The target is a PTS EIIA type-2 domain-containing protein from the Terrabacteria group.

Target sequence: MDLREILSEDIIDLDLKGTTKDEILHELSQHLFDAGYITDIDQFVKDIYVREAAGITGAGNHIAIPHGKSSAVKKITIAVGRSEHYVEWESYDEQPVNLFFLFCVSDDEGFAQNHMRLLAELAGKIGKDSLVEALQGAQTPAEVIEILTA

Starting minibinder sequence: SRRERSRRFRIRLILIVLVTLLQYIREILRRIRRTSGSPETRALIEEIIELISIFLSFVAEQIKEMQ

A model of the two together, with the target as the first chain:
Amino acid sequence: MDLREILSEDIIDLDLKGTTKDEILHELSQHLFDAGYITDIDQFVKDIYVREAAGITGAGNHIAIPHGKSSAVKKITIAVGRSEHYVEWESYDEQPVNLFFLFCVSDDEGFAQNHMRLLAELAGKIGKDSLVEALQGAQTPAEVIEILTA
Amino acid sequence: SRRERSRRFRIRLILIVLVTLLQYIREILRRIRRTSGSPETRALIEEIIELISIFLSFVAEQIKEMQ
Repeated sequence: MDLREILSEDIIDLDLKGTTKDEILHELSQHLFDAGYITDIDQFVKDIYVREAAGITGAGNHIAIPHGKSSAVKKITIAVGRSEHYVEWESYDEQPVNLFFLFCVSDDEGFAQNHMRLLAELAGKIGKDSLVEALQGAQTPAEVIEILTA
Repeated sequence: SRRERSRRFRIRLILIVLVTLLQYIREILRRIRRTSGSPETRALIEEIIELISIFLSFVAEQIKEMQ
């Protein structure tokens, strides 16, 4: 399982309106719900916060990688978001964030390998400054998919 | 410098991946412990879980201090 298999335009939002972490998480989770990836937005967001109690999810470089490991998940994916303005978010470099990769993974047995493969692939991609710059300039969800899967 | 920030960011990404992996391994070990009938096997599994937990705490602290 790789990024090309799980990415979809309907869970990519390059014009997030939220101004707080909670608003961003709900906005992205709404897309996941509408596209059929999760069955319960409130439970999913609660599970994101449970994970964040075990470690912050602002990776640095204005990027957040929140993790929704939840029984509410029907299908594995990563929701991708970008905001025009910076949002306060607990981050290792103490900077606000505007680019979001929300992992959407089941907490059922057997999903750890797929989660780890996707996380490693994503980390390898966003570790490249030129790729992150391209994502910040992307104008369509299709461009985001092409940048992440090239 | 930009090069130093970029290097630290890549290291943080690697550590995030490693932390996630170890959290999964610990979760799997907890599940095996619950189904083991041998007190000796359960004790060995608990020892491994504790070692993983110590390491995860160390890594979390090191990531914070990289600021």

All structures, and all verdicts on whether a change strengthens, weakens or preserves binding, are computed rather than measured.

Does changing the binder's Phe9 to Tyr and Glu27 to Ala bring stronger predicted binding than the starting design has? No, it weakens, so the start remains the running best. Tyr9 gains a hydrogen bond to the target's Ile126 backbone but leaves Ile63, while Ala27 gives up a salt bridge to target Lys69. Either substitution could be responsible.

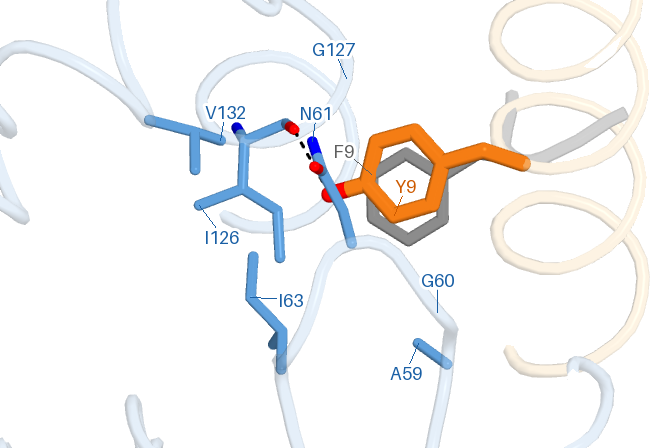
Phe9 to Tyr near target Ile63 and Ile126, with the old side chain gray, the new one orange and target residues blue. Only one of the repeated predictions is pictured each time, with dashes for its possible hydrogen bonds; the text goes by what most predictions agree on, which may be fewer bonds.

Can a design with Ser6 to Glu, Phe9 to Asn and Glu50 to Ile out-bind the running best? No, it is predicted to fall short. Asn9 only grazes the target's Ala59–Asn61 loop, where the phenyl ring rested, and Glu6 brings its negative charge close to target Asp129. Both plausibly hurt. Position 50 makes no lasting contact before or after.

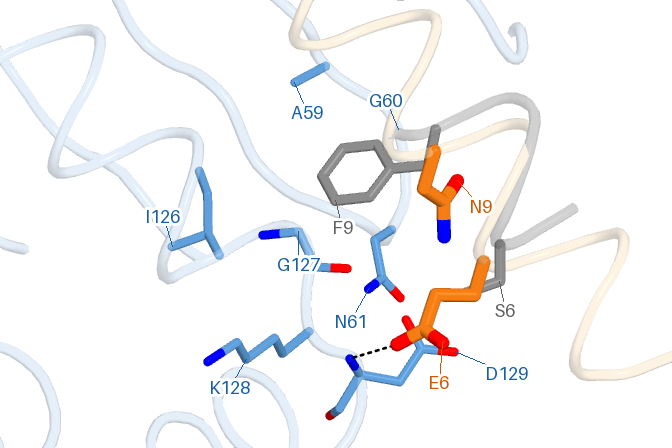
Phe9 to Asn and Ser6 to Glu near target Ala59, Asn61 and Asp129.

Do Val17 to Ala and Glu27 to Pro raise predicted binding? They don't; they lower it sharply. Val17 lay against target Leu119 and Ala120, and Glu27 paired with Lys69, but this design cannot be placed reliably. Proline may disrupt the first helix, while alanine offers less nonpolar surface.

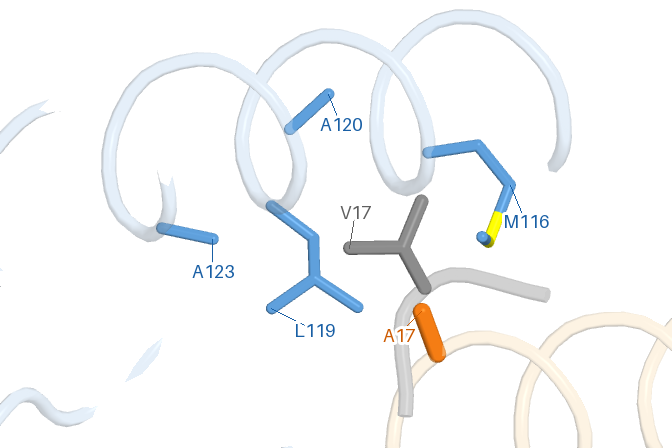
Val17 to Ala beside target Leu119 and Ala120.

Does computed binding rise after Phe9 to Asn, Arg12 to His and Gln23 to Gly? No, it falls steeply. Asn9 again only skims the target's Ala59 loop, whereas His12 keeps arginine's contacts with target Tyr92 and Asp93. Gly23 loses a faint touch on target Arg51 and Ala54, and its flexibility may loosen the helix.

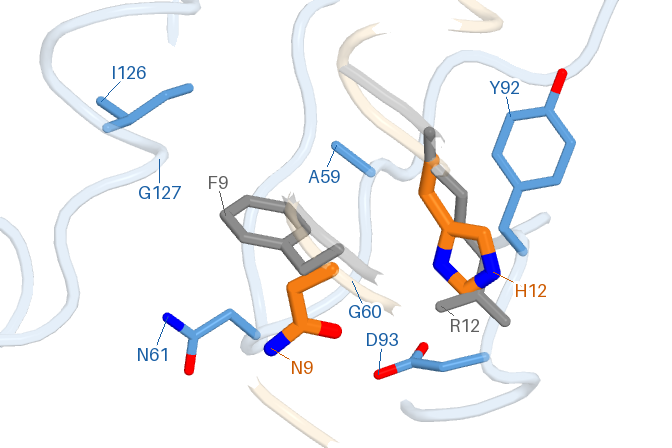
Phe9 to Asn and Arg12 to His near target Ala59, Tyr92 and Asp93.

Would Leu13 to Ile and Leu21 to Ala hurt the binder's grip? Yes, predicted binding is much weaker. Ile13 keeps target Ala123 but loses Ile126, and Ala21 still meets target Met116 with a smaller side chain. This suggests that shape and reach matter here, beyond simply being nonpolar.

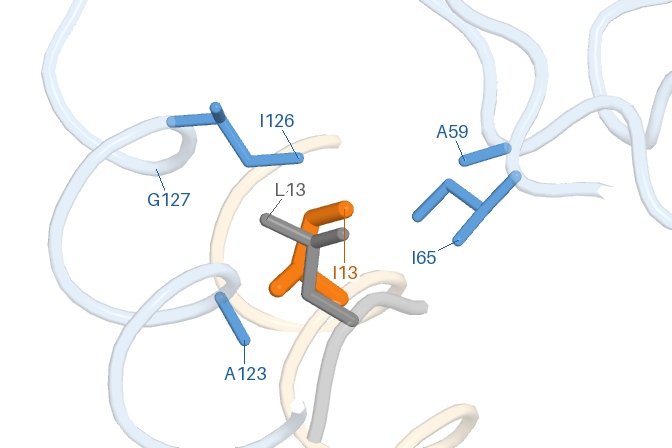
Leu13 to Ile beside target Ala123 and Ile126.

Do Arg31 to His and Ile63 to Trp bring stronger binding than that of the running best? No, modelled binding weakens. His31 loses the salt bridge to target Glu109. Trp63 spreads from target Tyr92 onto Ile56 and Ser91, but binder Gln67 leaves Tyr92 and Asp93, so the bulky ring may merely trade contacts.

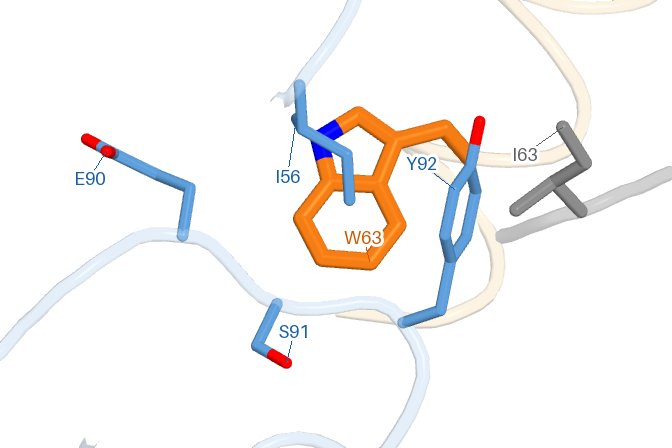
Ile63 to Trp near target Ile56, Ser91 and Tyr92, with the old binder superimposed on the new placement.

Can a design with Arg12 to His, Glu40 to Arg and Ile49 to Gln out-bind the running best? Yes, it is predicted to, and all three substitutions carry forward. Arg40 forms a salt bridge with target Glu109, which the like-charged Glu40 did not engage. His12 keeps target Tyr92 but drops Asp93, and position 49 stays off the interface. The new charge pair is a likely contributor, though it is not tested alone.

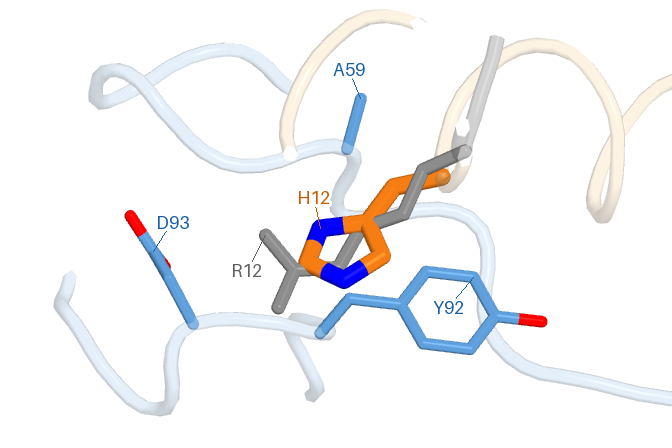
Arg12 to His beside target Ala59, Tyr92 and Asp93.

Do Val17 to Leu, Arg30 to Glu and Glu50 to Thr raise predicted binding? They don't; they lower it. Leu17 presses more fully against target Met116, Leu119, Ala120 and Ala123, while position 30 stays clear. Thr50 loses the contacts Glu50 now makes with target Gln113 and Arg117, and binder Glu27 loses its salt bridge. The larger leucine may shift the helix, but the cause is unresolved.

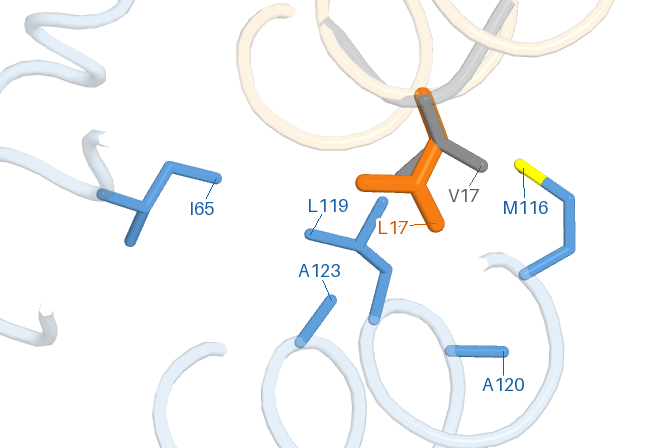
Val17 to Leu among target Met116, Leu119, Ala120 and Ala123.

Does computed binding rise after Ile16 to Leu, Tyr24 to Leu and Glu50 to Lys? No, it stays about flat, and the running best stands. Leu16 retains target Thr57, Ala59 and Ile65, and Leu24 retains Lys69, Ala112 and Met116. The tyrosine's hydrogen bond to target His115 and the glutamate's salt bridge to Arg117 both vanish, suggesting that neither is essential.

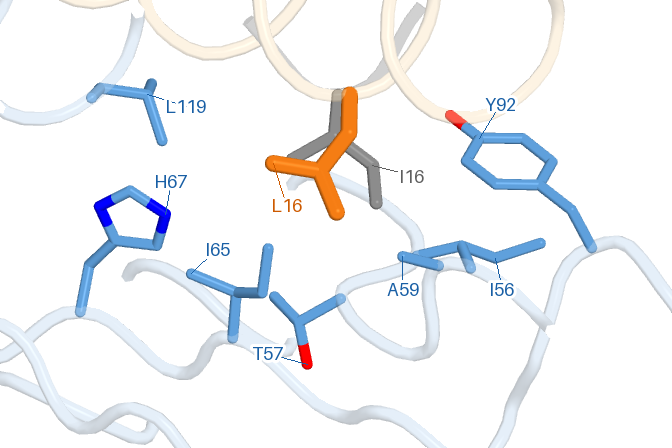
Ile16 to Leu among target Thr57, Ala59, Ile65 and Tyr92.

Would Leu13 to Ala, Glu27 to Leu and Glu65 to Asp hurt the binder's grip? Yes, predicted binding drops greatly, and no dependable complex emerges. Leu13 nestled against target Ala59, Ala123 and Ile126, while the glutamates paired with target Lys69 and Lys128. Alanine probably leaves that nonpolar patch underfilled.

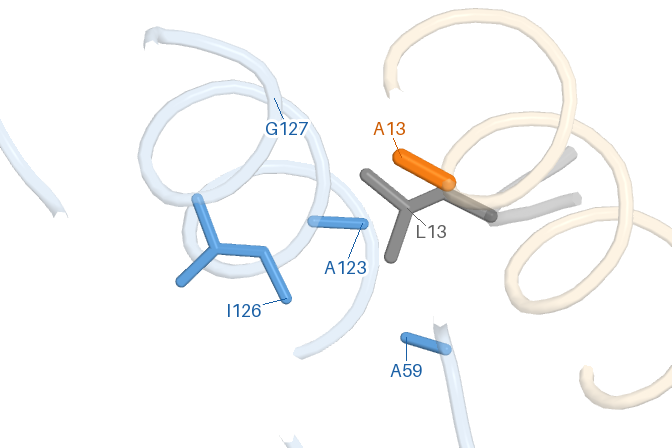
Leu13 to Ala near target Ala59, Ala123 and Ile126.

Do Leu15 to Phe and Glu27 to Gln bring stronger binding? No; predicted binding roughly matches the running best, and neither is kept. Phe15 leans on target Tyr92 as leucine did. Gln27 only brushes target Lys69, so that salt bridge appears dispensable.

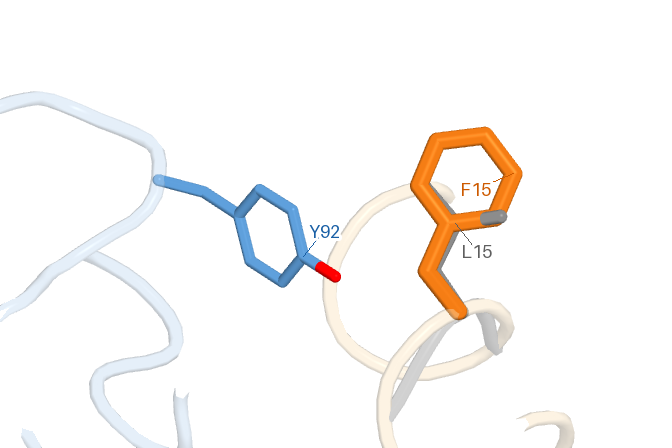
Leu15 to Phe beside target Tyr92.

Can a design with Phe9 to Met and Arg10 to Val out-bind the running best? No, it falls short in the prediction. Met9 holds the target's Ala59 loop but loses Ile126 and Gly127. Valine's side chain cannot replace arginine's hydrogen bond to the target's Gly127 backbone, which may be part of the cost.

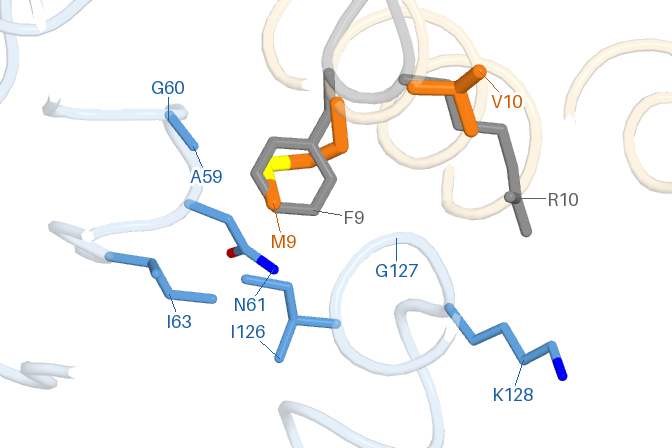
Phe9 to Met and Arg10 to Val near target Ala59, Ile126 and Gly127.

Do Arg10 to Glu, Leu51 to Met and Glu65 to Gln raise modelled binding? They don't; they lower it greatly. Glu10 loses the hydrogen bond to target Gly127, Met51 leaves target Ala112, Gln113 and Met116, and Gln65 drops the salt bridge to target Lys128. These losses span both helices and may add up.

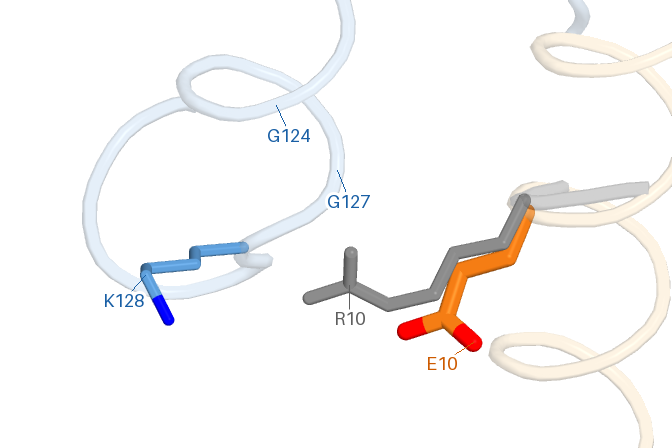
Arg10 to Glu beside target Gly127 and Lys128.

Does computed binding rise after Leu21 to Asp, Tyr24 to Leu and Arg40 to Leu? No, it falls a long way, leaving the binder's placement uncertain. Leu24 was tolerated earlier, so suspicion rests on the others: aspartate puts a charge where Leu21 met the target's nonpolar Met116, and Leu40 cannot form a salt bridge with target Glu109.

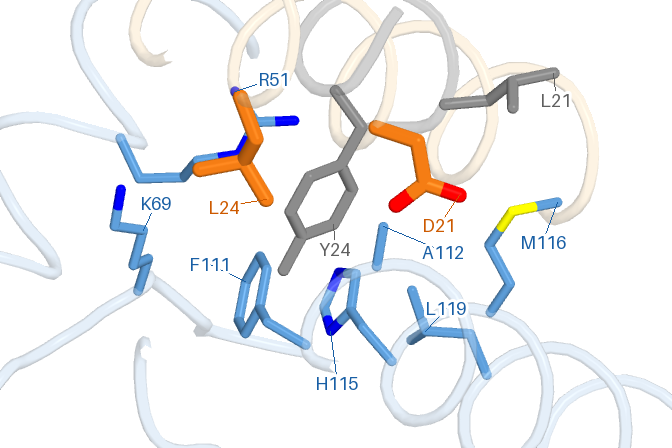
Tyr24 to Leu and Leu21 to Asp near target Lys69, His115 and Met116.

Would Leu13 to Met, Ile16 to Val and Tyr24 to Asn hurt the binder's grip? Yes, binding is expected to be far weaker. The original side chains covered a strip including target Ile126, Ala59, Ile65 and Met116. Reshaping or shortening all three may spoil the fit, although there is no trustworthy complex to show how.

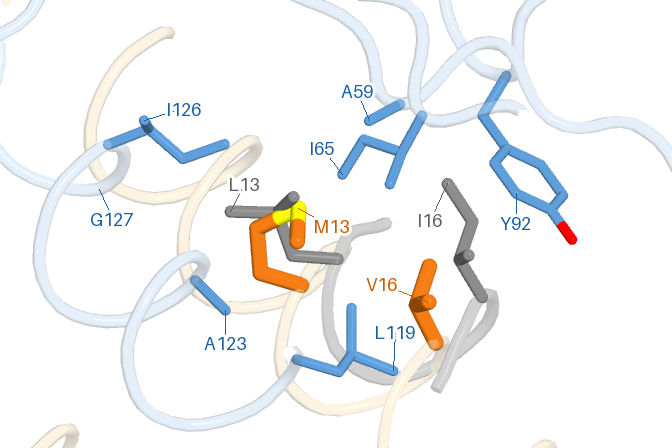
Ile16 to Val and Leu13 to Met near target Ala59, Ile65 and Ile126.

Do Thr35 to Ser and Glu50 to Ile bring stronger binding than that of the running best? Yes, predicted binding strengthens, and both carry forward. Position 35 sits in a loop and has no lasting target contact. Ile50, in the second helix, still touches target Gln113 but gives up the salt bridge to Arg117. The contacts do not explain the gain.

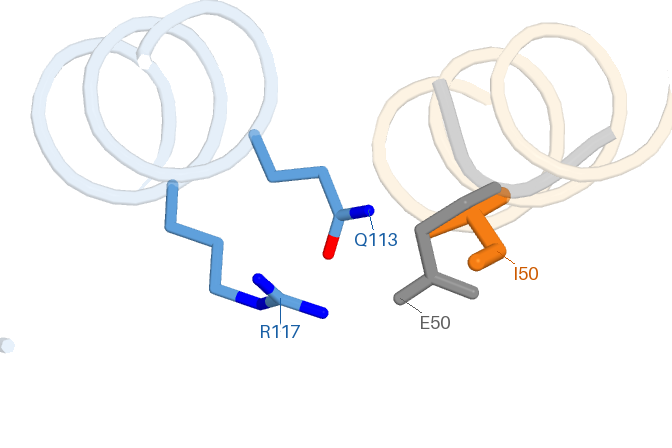
Glu50 to Ile beside target Gln113 and Arg117.

Can a design with Phe9 to Met and Arg31 to Met out-bind the running best? No, the prediction is a near tie, and neither is kept. Met9 again loses target Ile126 and Gly127, Met31 leaves target Glu109, and binder Arg10 loses its hydrogen bond. New links from binder Arg5 to target Asp129 and from binder Ser6 to target Gly127 may compensate.

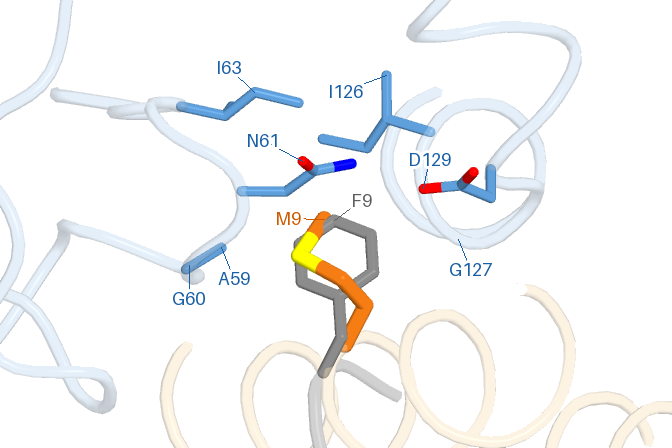
Phe9 to Met near target Ala59, Ile126, Gly127 and Asp129.

Do Arg10 to Ala, Ile50 to Phe and Leu51 to Met raise predicted binding? They don't; they lower it sharply. Ala10 no longer reaches target Gly127, Phe50 adds contact with target Arg117, and Met51 loses target Gln113. Every design replacing Arg10 or Leu51 fares worse, suggesting that they matter, though neither is changed alone.

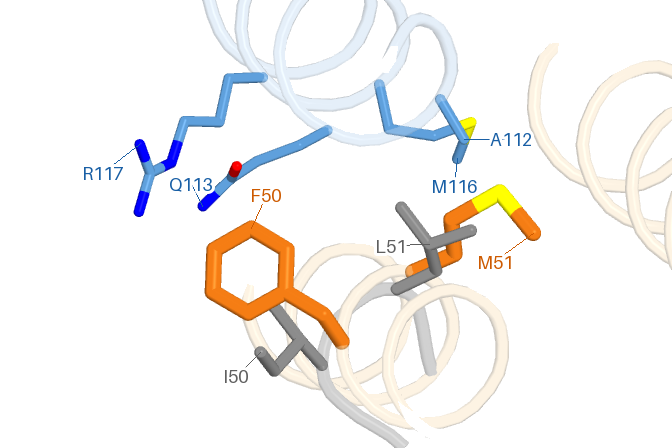
Leu51 to Met and Ile50 to Phe near target Ala112, Gln113, Met116 and Arg117.

Does computed binding rise after Leu13 to His, Val17 to Ile and Glu27 to Val? No, it falls steeply, and the binder finds no convincing position. Polar histidine probably suits target Ala59, Ala123 and Ile126 less well than leucine does. The substitutions facing target Leu119 and Lys69 may also contribute.

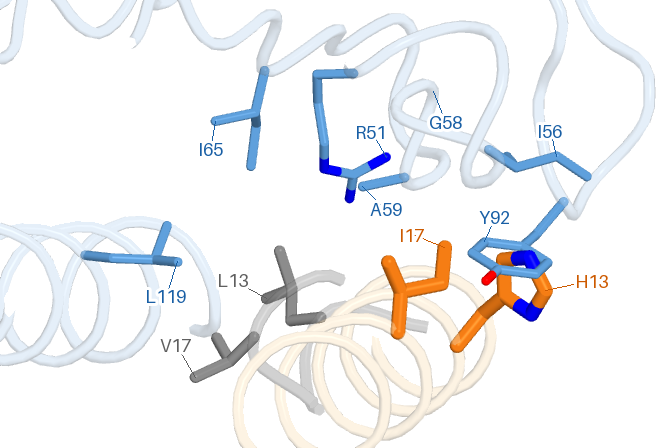
Leu13 to His and Val17 to Ile near target Ala59, Ile65 and Leu119, superimposed on the earlier design's placement.

The overall best design carries Arg12 to His, Thr35 to Ser, Glu40 to Arg, Ile49 to Gln and Glu50 to Ile. It is predicted to bind far better than the start, with a confidently modelled interface.

Final sequence: SRRERSRRFRIHLILIVLVTLLQYIREILRRIRRSSGSPRTRALIEEIQILISIFLSFVAEQIKEMQ

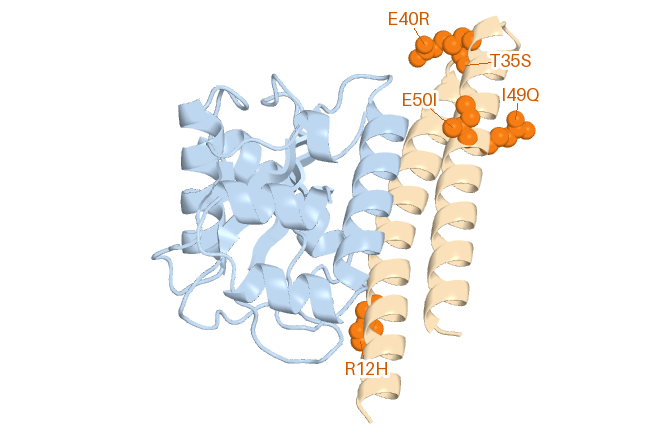
The final complex, with the target pale blue, the binder pale orange and side chains that differ from the start as orange spheres.

What does this target want from a binder? The predictions favor a largely nonpolar face on the first helix: Phe9 or perhaps methionine on the target's Ala59 loop, Leu13 against Ala123 and Ile126, isoleucine or leucine at 16 near Thr57, Val17 on Leu119, Leu21 on Met116, and tyrosine or leucine at 24 near Ala112. On the second helix, they favor Ile50 and Leu51 around target Gln113. At the edges, they favor Arg10 reaching the target's Gly127 backbone and Arg40 pairing with its Glu109, while the salt bridges from binder positions 27, 31 and 50 appear optional.

They disfavor asparagine at 9, replacing Arg10, Leu13, Val17 or Leu51, shrinking or charging Leu21, and proline or glycine within the first helix. Because substitutions always come in groups here, each of these preferences is an inference.